Interviewer: The surface in question is a patch of strands and loops on phosphoinositide phospholipase C, covered by a nanobody.

The target sequence is: MRSYVSFLFMQLISGYQLPPSNLSRTNKADPLVQIEIHGVPEDQVKQQTCVIKSNALCPRWNETFTFNVQVPELALVRFAVEDQISLAANEFLGQYTLPLLCMNKGYRHVPLFSKLGDRLDPASLFVYIWYY

The starting nanobody is: QVQLQESGGGLVQAGGSLRLSCAASGRTFNIGTMGWFRQAPGKEREFVAAIQLSDGSTYDADSVKGRFAISRDNAKNTVYLQMNSLKPEDTAVYYCAATRGRYTNLQEEYADYWGQGTQVTVSS

The two are predicted to dock like this:
């Protein structure tokens, strides 16, 4: 039996200088952001933004997401930024994963990392985060 | 919500043709991209083809490029998969899938709606 169910509110506002997927597509990527909750089976969910066409420099999604989280103590939140190559294929651009309860509330910059854990400075996301 | 209903599956000889249909019902204004996946026995479900309803753009998997063509009716309620030059390896259950609203990413884990599937069998 769970002690609490947490409500996570997130606004995915924009990106900044997202990493290139290849040299021919620098600053012309079609970025989207996938927001994933990892944790107990009831909490595992994925949501995504729409795709912004041809703008890796400062894409603006301004989309709101809500999640009900049964066991927040075990929950990880993953931001995965991808370039839409086709309707059924995306290319990884960068990610950031952290425990839900370690997220700072309010407007936040989210750093992006490679699959190998290298910081992709200055690539980042700008978000608004709230939970209780 | 949105319900998807496939039709047009069946048995066909190698080299033959078949046309699958996927009719969407319910809140059909709430569909962004529609498409097809298939699953052969003992294999993972794989992408086949997709169409974005807002602009009509399409994408075909390499394994079917040049042989299959996805299209839609003008009302955007039904999509079709024209399958030509069929091979025995095209034998599978074909599933219609779709995303909500303005979302265009029709990867398996992001599809919001699924049909029940229709069997296509290609005999040699």
């Amino acid at each position: 039996m769970r002690s609490y169910v947490s409500f996570l509110f997130m606004q995915l506002i924009s990106g900044y200088q997202l990493p290139p997927s290849n040299l021919s597509r620098t600053n012309k990527a079609d970025p989207l952001v996938q927001i994933e909750i990892h944790g107990v089976p009831e909490d595992q969910v994925k949501q995504q933004t729409c795709v912004i066409k041809s703008n890796a420099l400062c894409p603006r999604w301004n989309e709101t997401f809500t999640f009900n989280v049964q066991v927040p103590e075990l929950a990880l939140v993953r931001f995965a930024v991808e370039d839409q190559i086709s309707l059924a294929a995306n290319e990884f651009l960068g990610q950031y994963t952290l425990p839900l309860l370690c997220m700072n509330k309010g407007y936040r910059h989210v750093p992006l990392f490679s699959k190998l854990g290298d910081r992709l400075d200055p690539a980042s996301l700008f978000v608004y985060i709230w939970y209780y | 919500q949105v319900q998807l209903q496939e039709s047009g599956g069946g048995l066909v000889q190698a080299g033959g043709s078949l046309r699958l249909s996927c009719a969407a019902s319910g809140r059909t204004f709430n569909i962004g991209t529609m498409g097809w996946f298939r699953q052969a026995p003992g294999k993972e479900r794989e992408f086949v083809a997709a169409i974005q309803l807002s602009d009509g753009s399409t994408y075909d998997a390499d394994s079917v490029k040049g042989r299959f063509a996805i299209s839609r009716d003008n009302a955007k309620n039904t999509v079709y998969l024209q399958m030509n030059s069929l091979k025995p390896e095209d034998t599978a259950v074909y599933y219609c899938a779709a995303t909500r609203g303005r979302y265009t990413n029709l990867q398996e884990e992001y599809a919001d709606y699924w049909g029940q599937g229709t069997q296509v069998t290609v005999s040699s």

How should we read the comparisons?

Designer: Structures and outcomes alike come from computation, with no laboratory measurement behind them. Each mutant is compared with the template, the best design so far. Substitutions are always in the nanobody, and numbering runs sequentially along each chain, without an antibody scheme.

Interviewer: What happens with F29S+T33V+R102K?

Designer: In CDR1, F29 has no steady target contact and T33 grazes target L87. In CDR3, R102 rests on target C50 and forms a salt bridge with E63. Predicted binding is weaker. The mutant has no reliable pose, and the loss cannot be assigned to any one substitution.

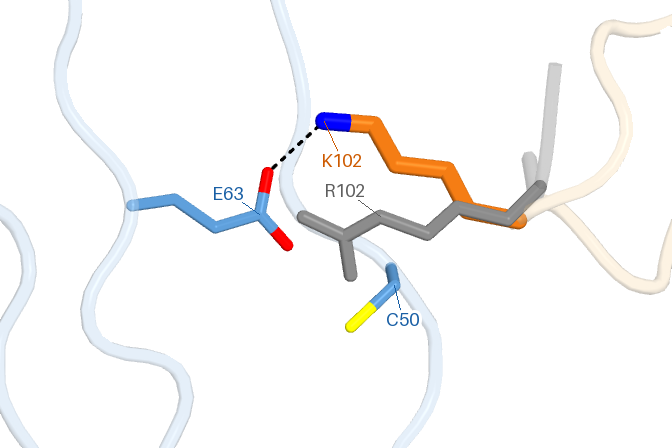
R102K near target C50 and E63, with the old side chain gray, the new one orange and target residues blue. These views use one predicted model apiece and draw its polar contacts as dashes; the text follows the consensus of the predictions, so the two can differ.

Interviewer: And Y110P?

Designer: Y110, in CDR3, lies against target Q34, K46 and Q48 and hydrogen-bonds to Q34. Proline is predicted to weaken binding. The placement is uncertain, but losing the broad ring or constraining the backbone could be responsible.

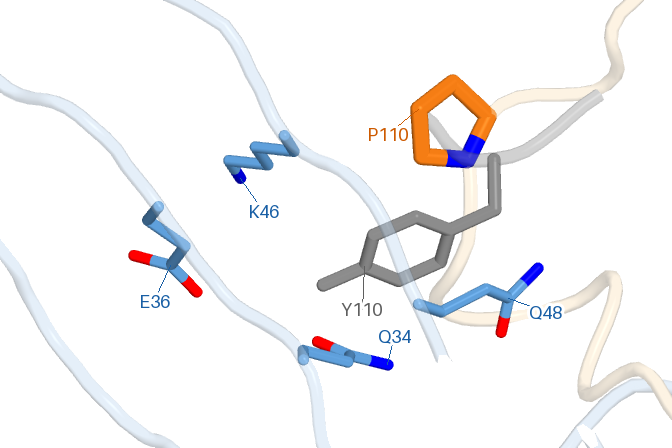
Y110P laid onto the template's pose, near target Q34, E36, K46 and Q48.

Interviewer: What about S57E, in CDR2?

Designer: S57 only brushes target L87. With glutamate, predicted binding is weaker and no dependable pose emerges. So marginal a contact doesn't explain the loss.

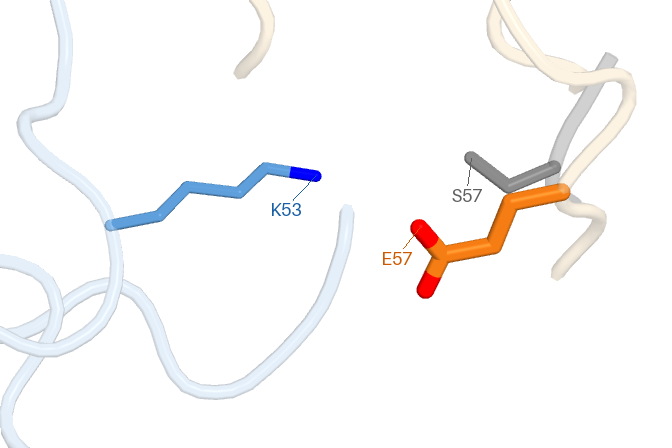
S57E with target K53.

Interviewer: How does Y110R fare?

Designer: It replaces the ring lying on target Q34, K46 and Q48, and is predicted to weaken binding. The pose is unclear, though a flexible, positive side chain may be a poor neighbor for target K46.

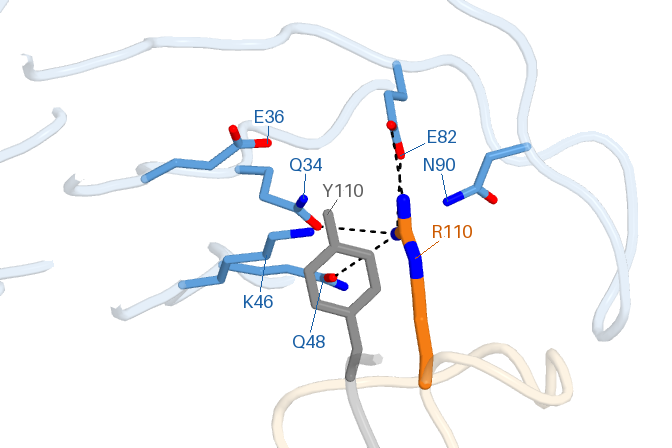
Y110R among target Q34, E36, K46, Q48, E82 and N90.

Interviewer: What does Q107N do?

Designer: Q107, in CDR3, touches target A88 and hydrogen-bonds to N90. Predicted binding is weaker with asparagine, and the binder's position is uncertain. The amide remains on a side chain one carbon shorter, so reach may matter.

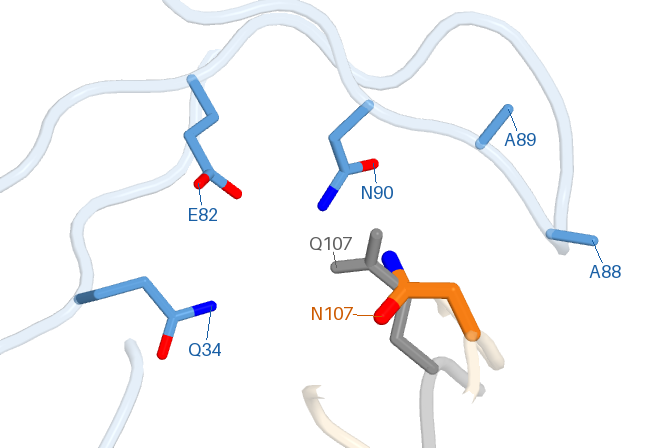
Q107N near target A88, A89 and N90.

Interviewer: And Y110Q?

Designer: This exchanges the tyrosine covering target Q34, K46 and Q48 for an amide. It is predicted to weaken binding, again without a trustworthy pose. Glutamine can still form hydrogen bonds, so taken with proline and arginine, it suggests that aromatic surface is what counts here.

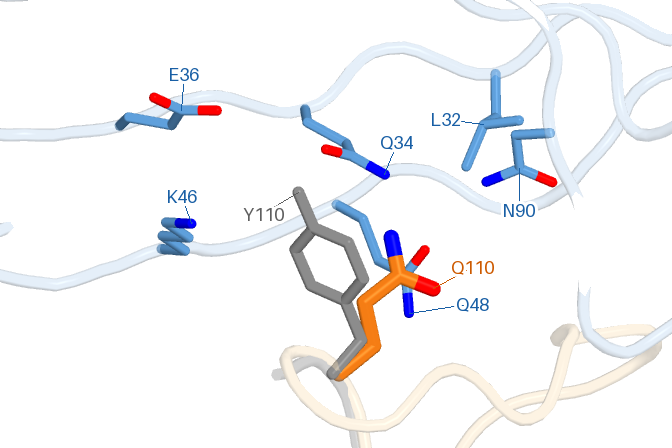
Y110Q laid onto the template's pose, near target Q34, K46 and Q48.

Interviewer: What comes of R102K+Y103I+N105T, all in CDR3?

Designer: R102 contacts target C50 and pairs with E63. Y103 covers target Q48, T49 and C50 and hydrogen-bonds to E63. N105 touches target L32 and Q48, with hydrogen bonds to Q48 and N90. Predicted binding is much stronger, and this mutant becomes the template.

K102 keeps the salt bridge, touches target T49 and hydrogen-bonds to the backbone of Q48. I103 leans on target Q48. T105 hydrogen-bonds to target Q84 and N90 and nestles against A88, A89 and N90. Meanwhile, binder Q107 loses its bond to target N90, and binder Y110 its packing against target Q48. The more compact side chains may let the loop seat better, but none can be credited alone.

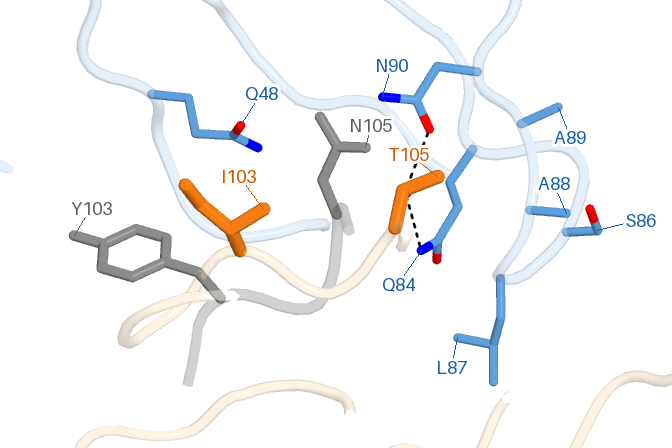
N105T and Y103I with target Q48, Q84, A88, A89 and N90.

Interviewer: On that template, what does S57N do?

Designer: S57 still skims target L87, and predicted binding is about the same after the substitution. Asparagine makes equally faint contact, which suggests room for a small neutral alternative. The template keeps serine.

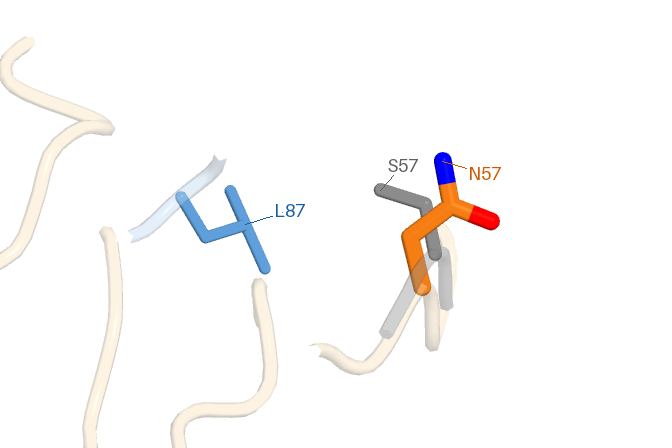
S57N beside target L87.

Interviewer: What about Y110W?

Designer: In this template, Y110 makes only glancing contact with target K46. Tryptophan is predicted to strengthen binding and is carried forward. W110 spreads across target Q34, K46, Q47 and Q48. Glutamine and lysine have carbon stems on which a flat ring can lie, and the larger ring probably reaches surface that tyrosine no longer covers.

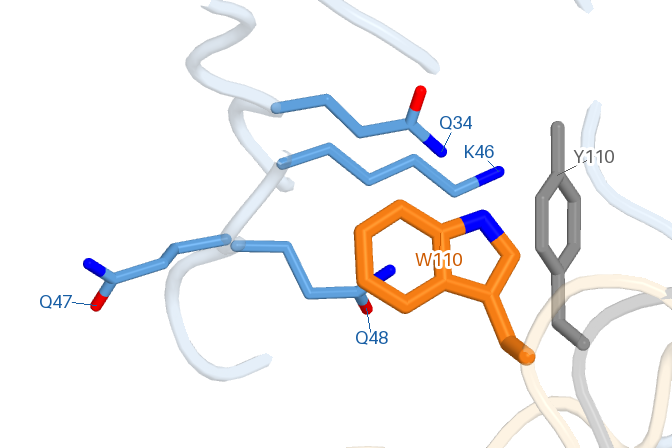
Y110W with target Q34, K46, Q47 and Q48.

Interviewer: How does S57T+Y59T+K102L compare?

Designer: S57 grazes target L87, while Y59, also in CDR2, covers target S86, L87 and A88. K102 lies against target T49, C50 and E63, with its salt bridge to E63 and its bond to the Q48 backbone. Predicted binding is much weaker.

T57 remains peripheral. T59 keeps target S86 and L87 and hydrogen-bonds to the L87 backbone, but loses A88. L102 hardly engages the target. Leucine cannot replace lysine's polar interactions, which is a plausible cost, though the lost tyrosine may also contribute.

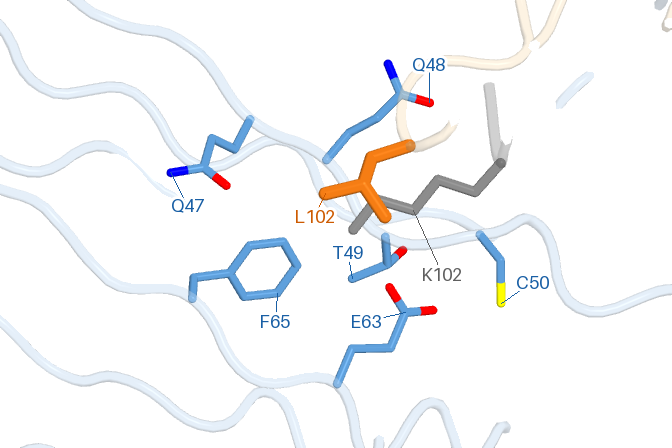
K102L near target Q48, T49, C50 and E63.

Interviewer: And Y59M alone?

Designer: Replacing the ring over target S86, L87 and A88 is predicted to weaken binding greatly. Methionine reaches S86 and L87 but misses A88, and binder K102 loses its bond to the target Q48 backbone. The rigid ring may help position the whole nanobody.

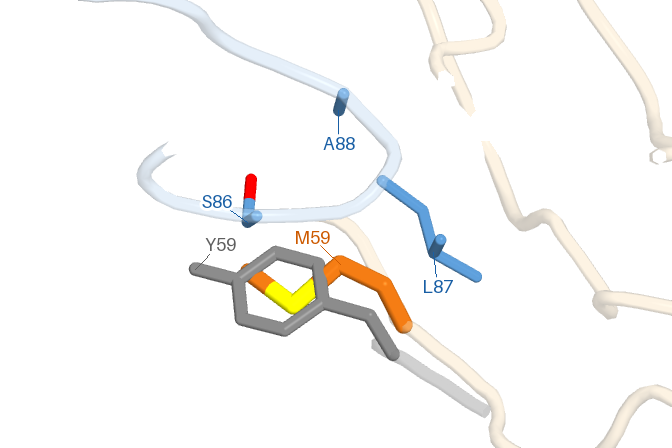
Y59M with target S86, L87 and A88.

Interviewer: What happens with Q52I+T104M+T105V?

Designer: Q52, in CDR2, rests against target L87. In CDR3, T104 hydrogen-bonds to target Q84, and T105 bonds to target Q84 and N90 while touching A88 through N90. Predicted binding is far weaker, with no settled pose. Valine has threonine's shape without its hydroxyl, so the bonds at binder position 105 are a suspect, but the effects can't be separated.

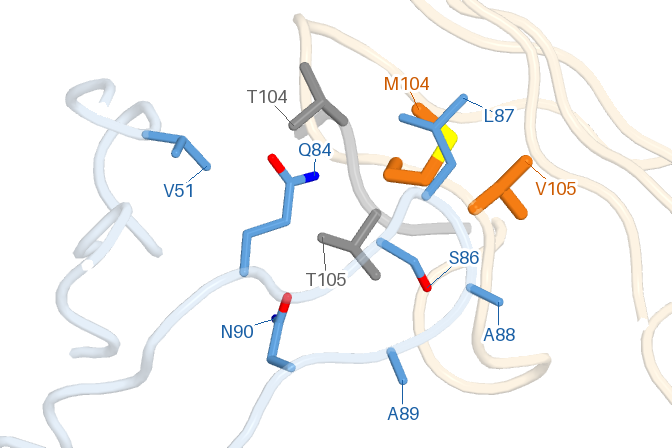
T105V and T104M laid onto the template's pose, near target V51, Q84, A88 and N90.

Interviewer: What about L106Y?

Designer: The backbone of L106, in CDR3, hydrogen-bonds to the backbone of target L87. Tyrosine is predicted to weaken binding sharply, and the complex cannot be placed reliably. It has the same backbone groups, so I infer that its bulk hinders the close approach this bond needs.

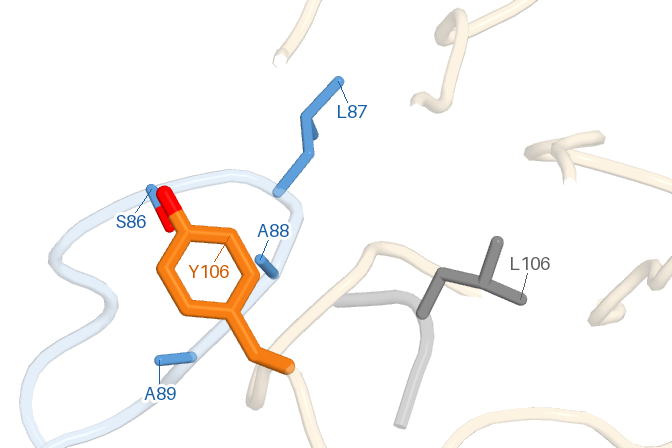
L106Y laid onto the template's pose, near target S86, L87, A88 and A89.

Interviewer: How does I103W fare?

Designer: I103 sits against target Q48. With tryptophan, predicted binding is much weaker. W103 contacts target V51 and K53 instead and forms a backbone hydrogen bond with V51. Binder K102 loses its bond to the target Q48 backbone, and binder T104 its bond to target Q84. The large ring seems to shift the loop, so new contacts come at the expense of existing ones.

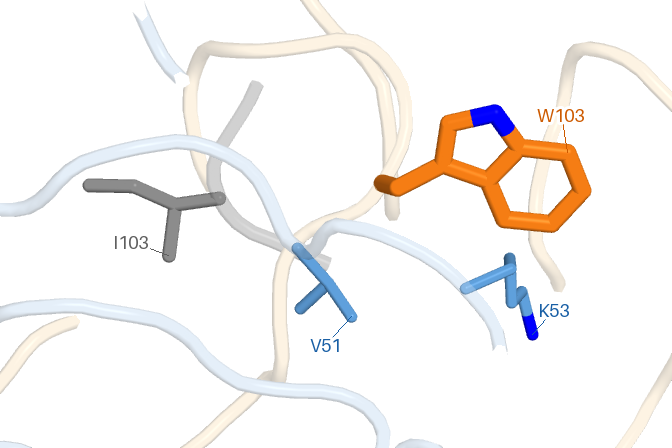
I103W near target V51 and K53, with the template laid onto the new pose.

Interviewer: And I103A?

Designer: This trims the side chain on target Q48 to a methyl group. It too is predicted to weaken binding greatly, leaving the pose in doubt. Alanine probably fills too little of a space that tryptophan overfills.

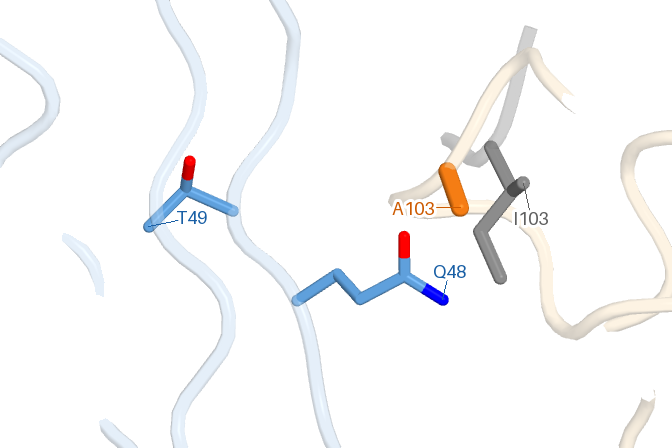
I103A with target Q48 and T49.

Interviewer: What does I51L do?

Designer: I51, in CDR2, scarcely meets target L87. Predicted binding is essentially unchanged. Leucine is just as peripheral and similarly hydrophobic, which likely explains the tolerance. The template retains isoleucine.

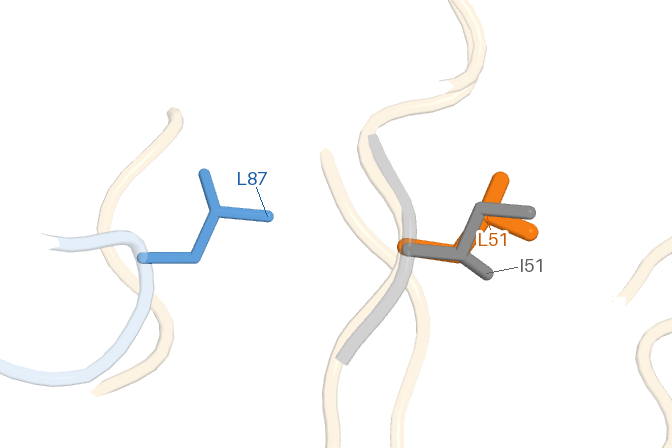
I51L beside target L87.

Interviewer: What about T104I?

Designer: It removes the hydroxyl from a residue that hydrogen-bonds to target Q84. Predicted binding stays about level, so the template keeps threonine. I104 touches target V51, while binder T105 gains contact with target L87 and a bond to the S86 backbone. These gains may offset the lost bond.

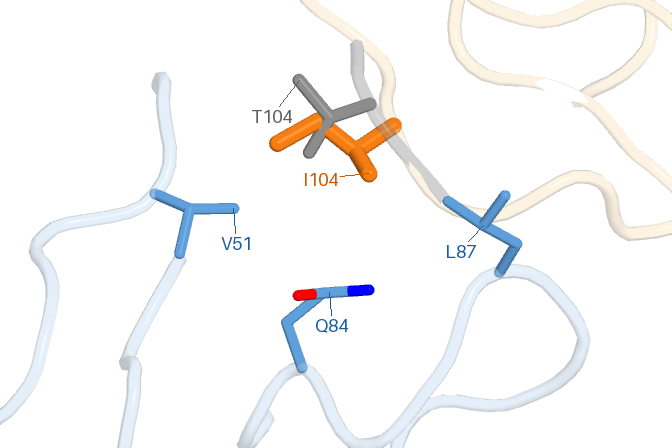
T104I with target V51, Q84 and L87.

Interviewer: And T104W+T105N+W110F?

Designer: T104 bonds to target Q84, T105 bonds to target Q84 and N90, and W110 covers target Q34 and K46 through Q48. Together the substitutions are predicted to weaken binding severely, and no convincing pose appears. Crowding at binder position 104, a poorer fit at 105 and a smaller ring at 110 are all possible causes.

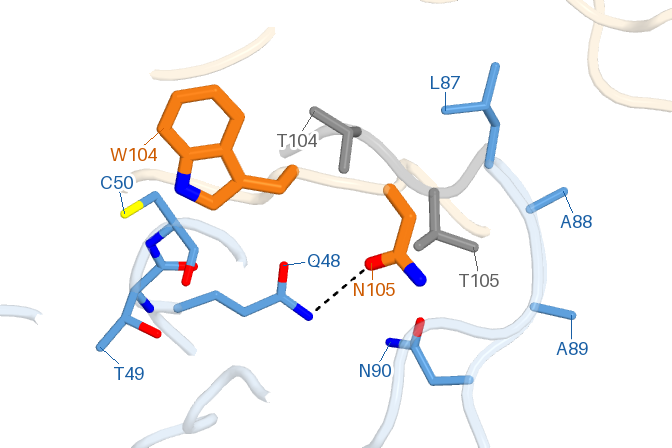
T105N and T104W near target Q48, T49, C50, L87, A88 and N90.

Interviewer: Which design comes out best overall?

Designer: The one carrying R102K+Y103I+N105T+Y110W. Its predicted binding is much stronger than the starting nanobody's, and its interface is modelled with confidence.

Its sequence is: QVQLQESGGGLVQAGGSLRLSCAASGRTFNIGTMGWFRQAPGKEREFVAAIQLSDGSTYDADSVKGRFAISRDNAKNTVYLQMNSLKPEDTAVYYCAATRGKITTLQEEWADYWGQGTQVTVSS

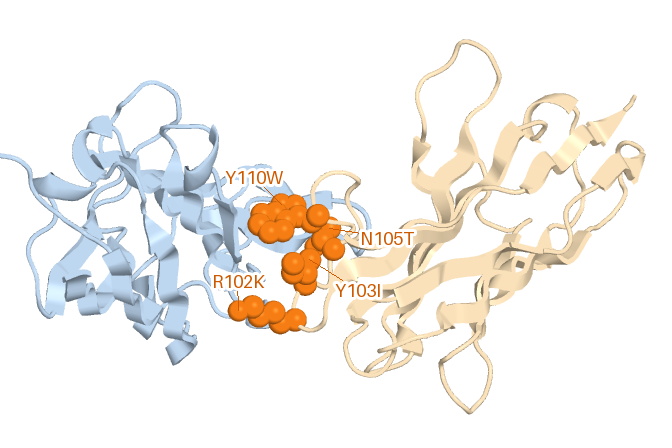
The whole final complex, with the target pale blue, the binder pale orange and side chains that differ from the start as orange spheres.

Interviewer: So what does this target want from a binder?

Designer: The predictions favor an interface carried mainly by CDR3. That means a positive side chain at 102 to pair with target E63, a medium-sized hydrophobic one at 103 against target Q48, and threonine at 105 to bond with target Q84 and N90. The evidence for 102 and 105 comes only from combined substitutions. At 110 they favor a broad aromatic ring, with tryptophan best among those tried, beside binder E109, which forms a salt bridge with target K46.

Around target L87 and A88, they favor keeping the binder's Y59 ring and L106 with its backbone bond, alongside contacts from framework F47 and CDR2 A50 and Q52. Glutamine is preferred at binder 107, which bonds to target N90 again in the final design.

There is latitude for leucine at binder 51, asparagine at 57 and isoleucine at 104. The predictions argue against glutamate at 57, removing the ring at 59, very small or very large residues at 103, tyrosine at 106, shortening 107, and proline or flexible polar side chains at 110.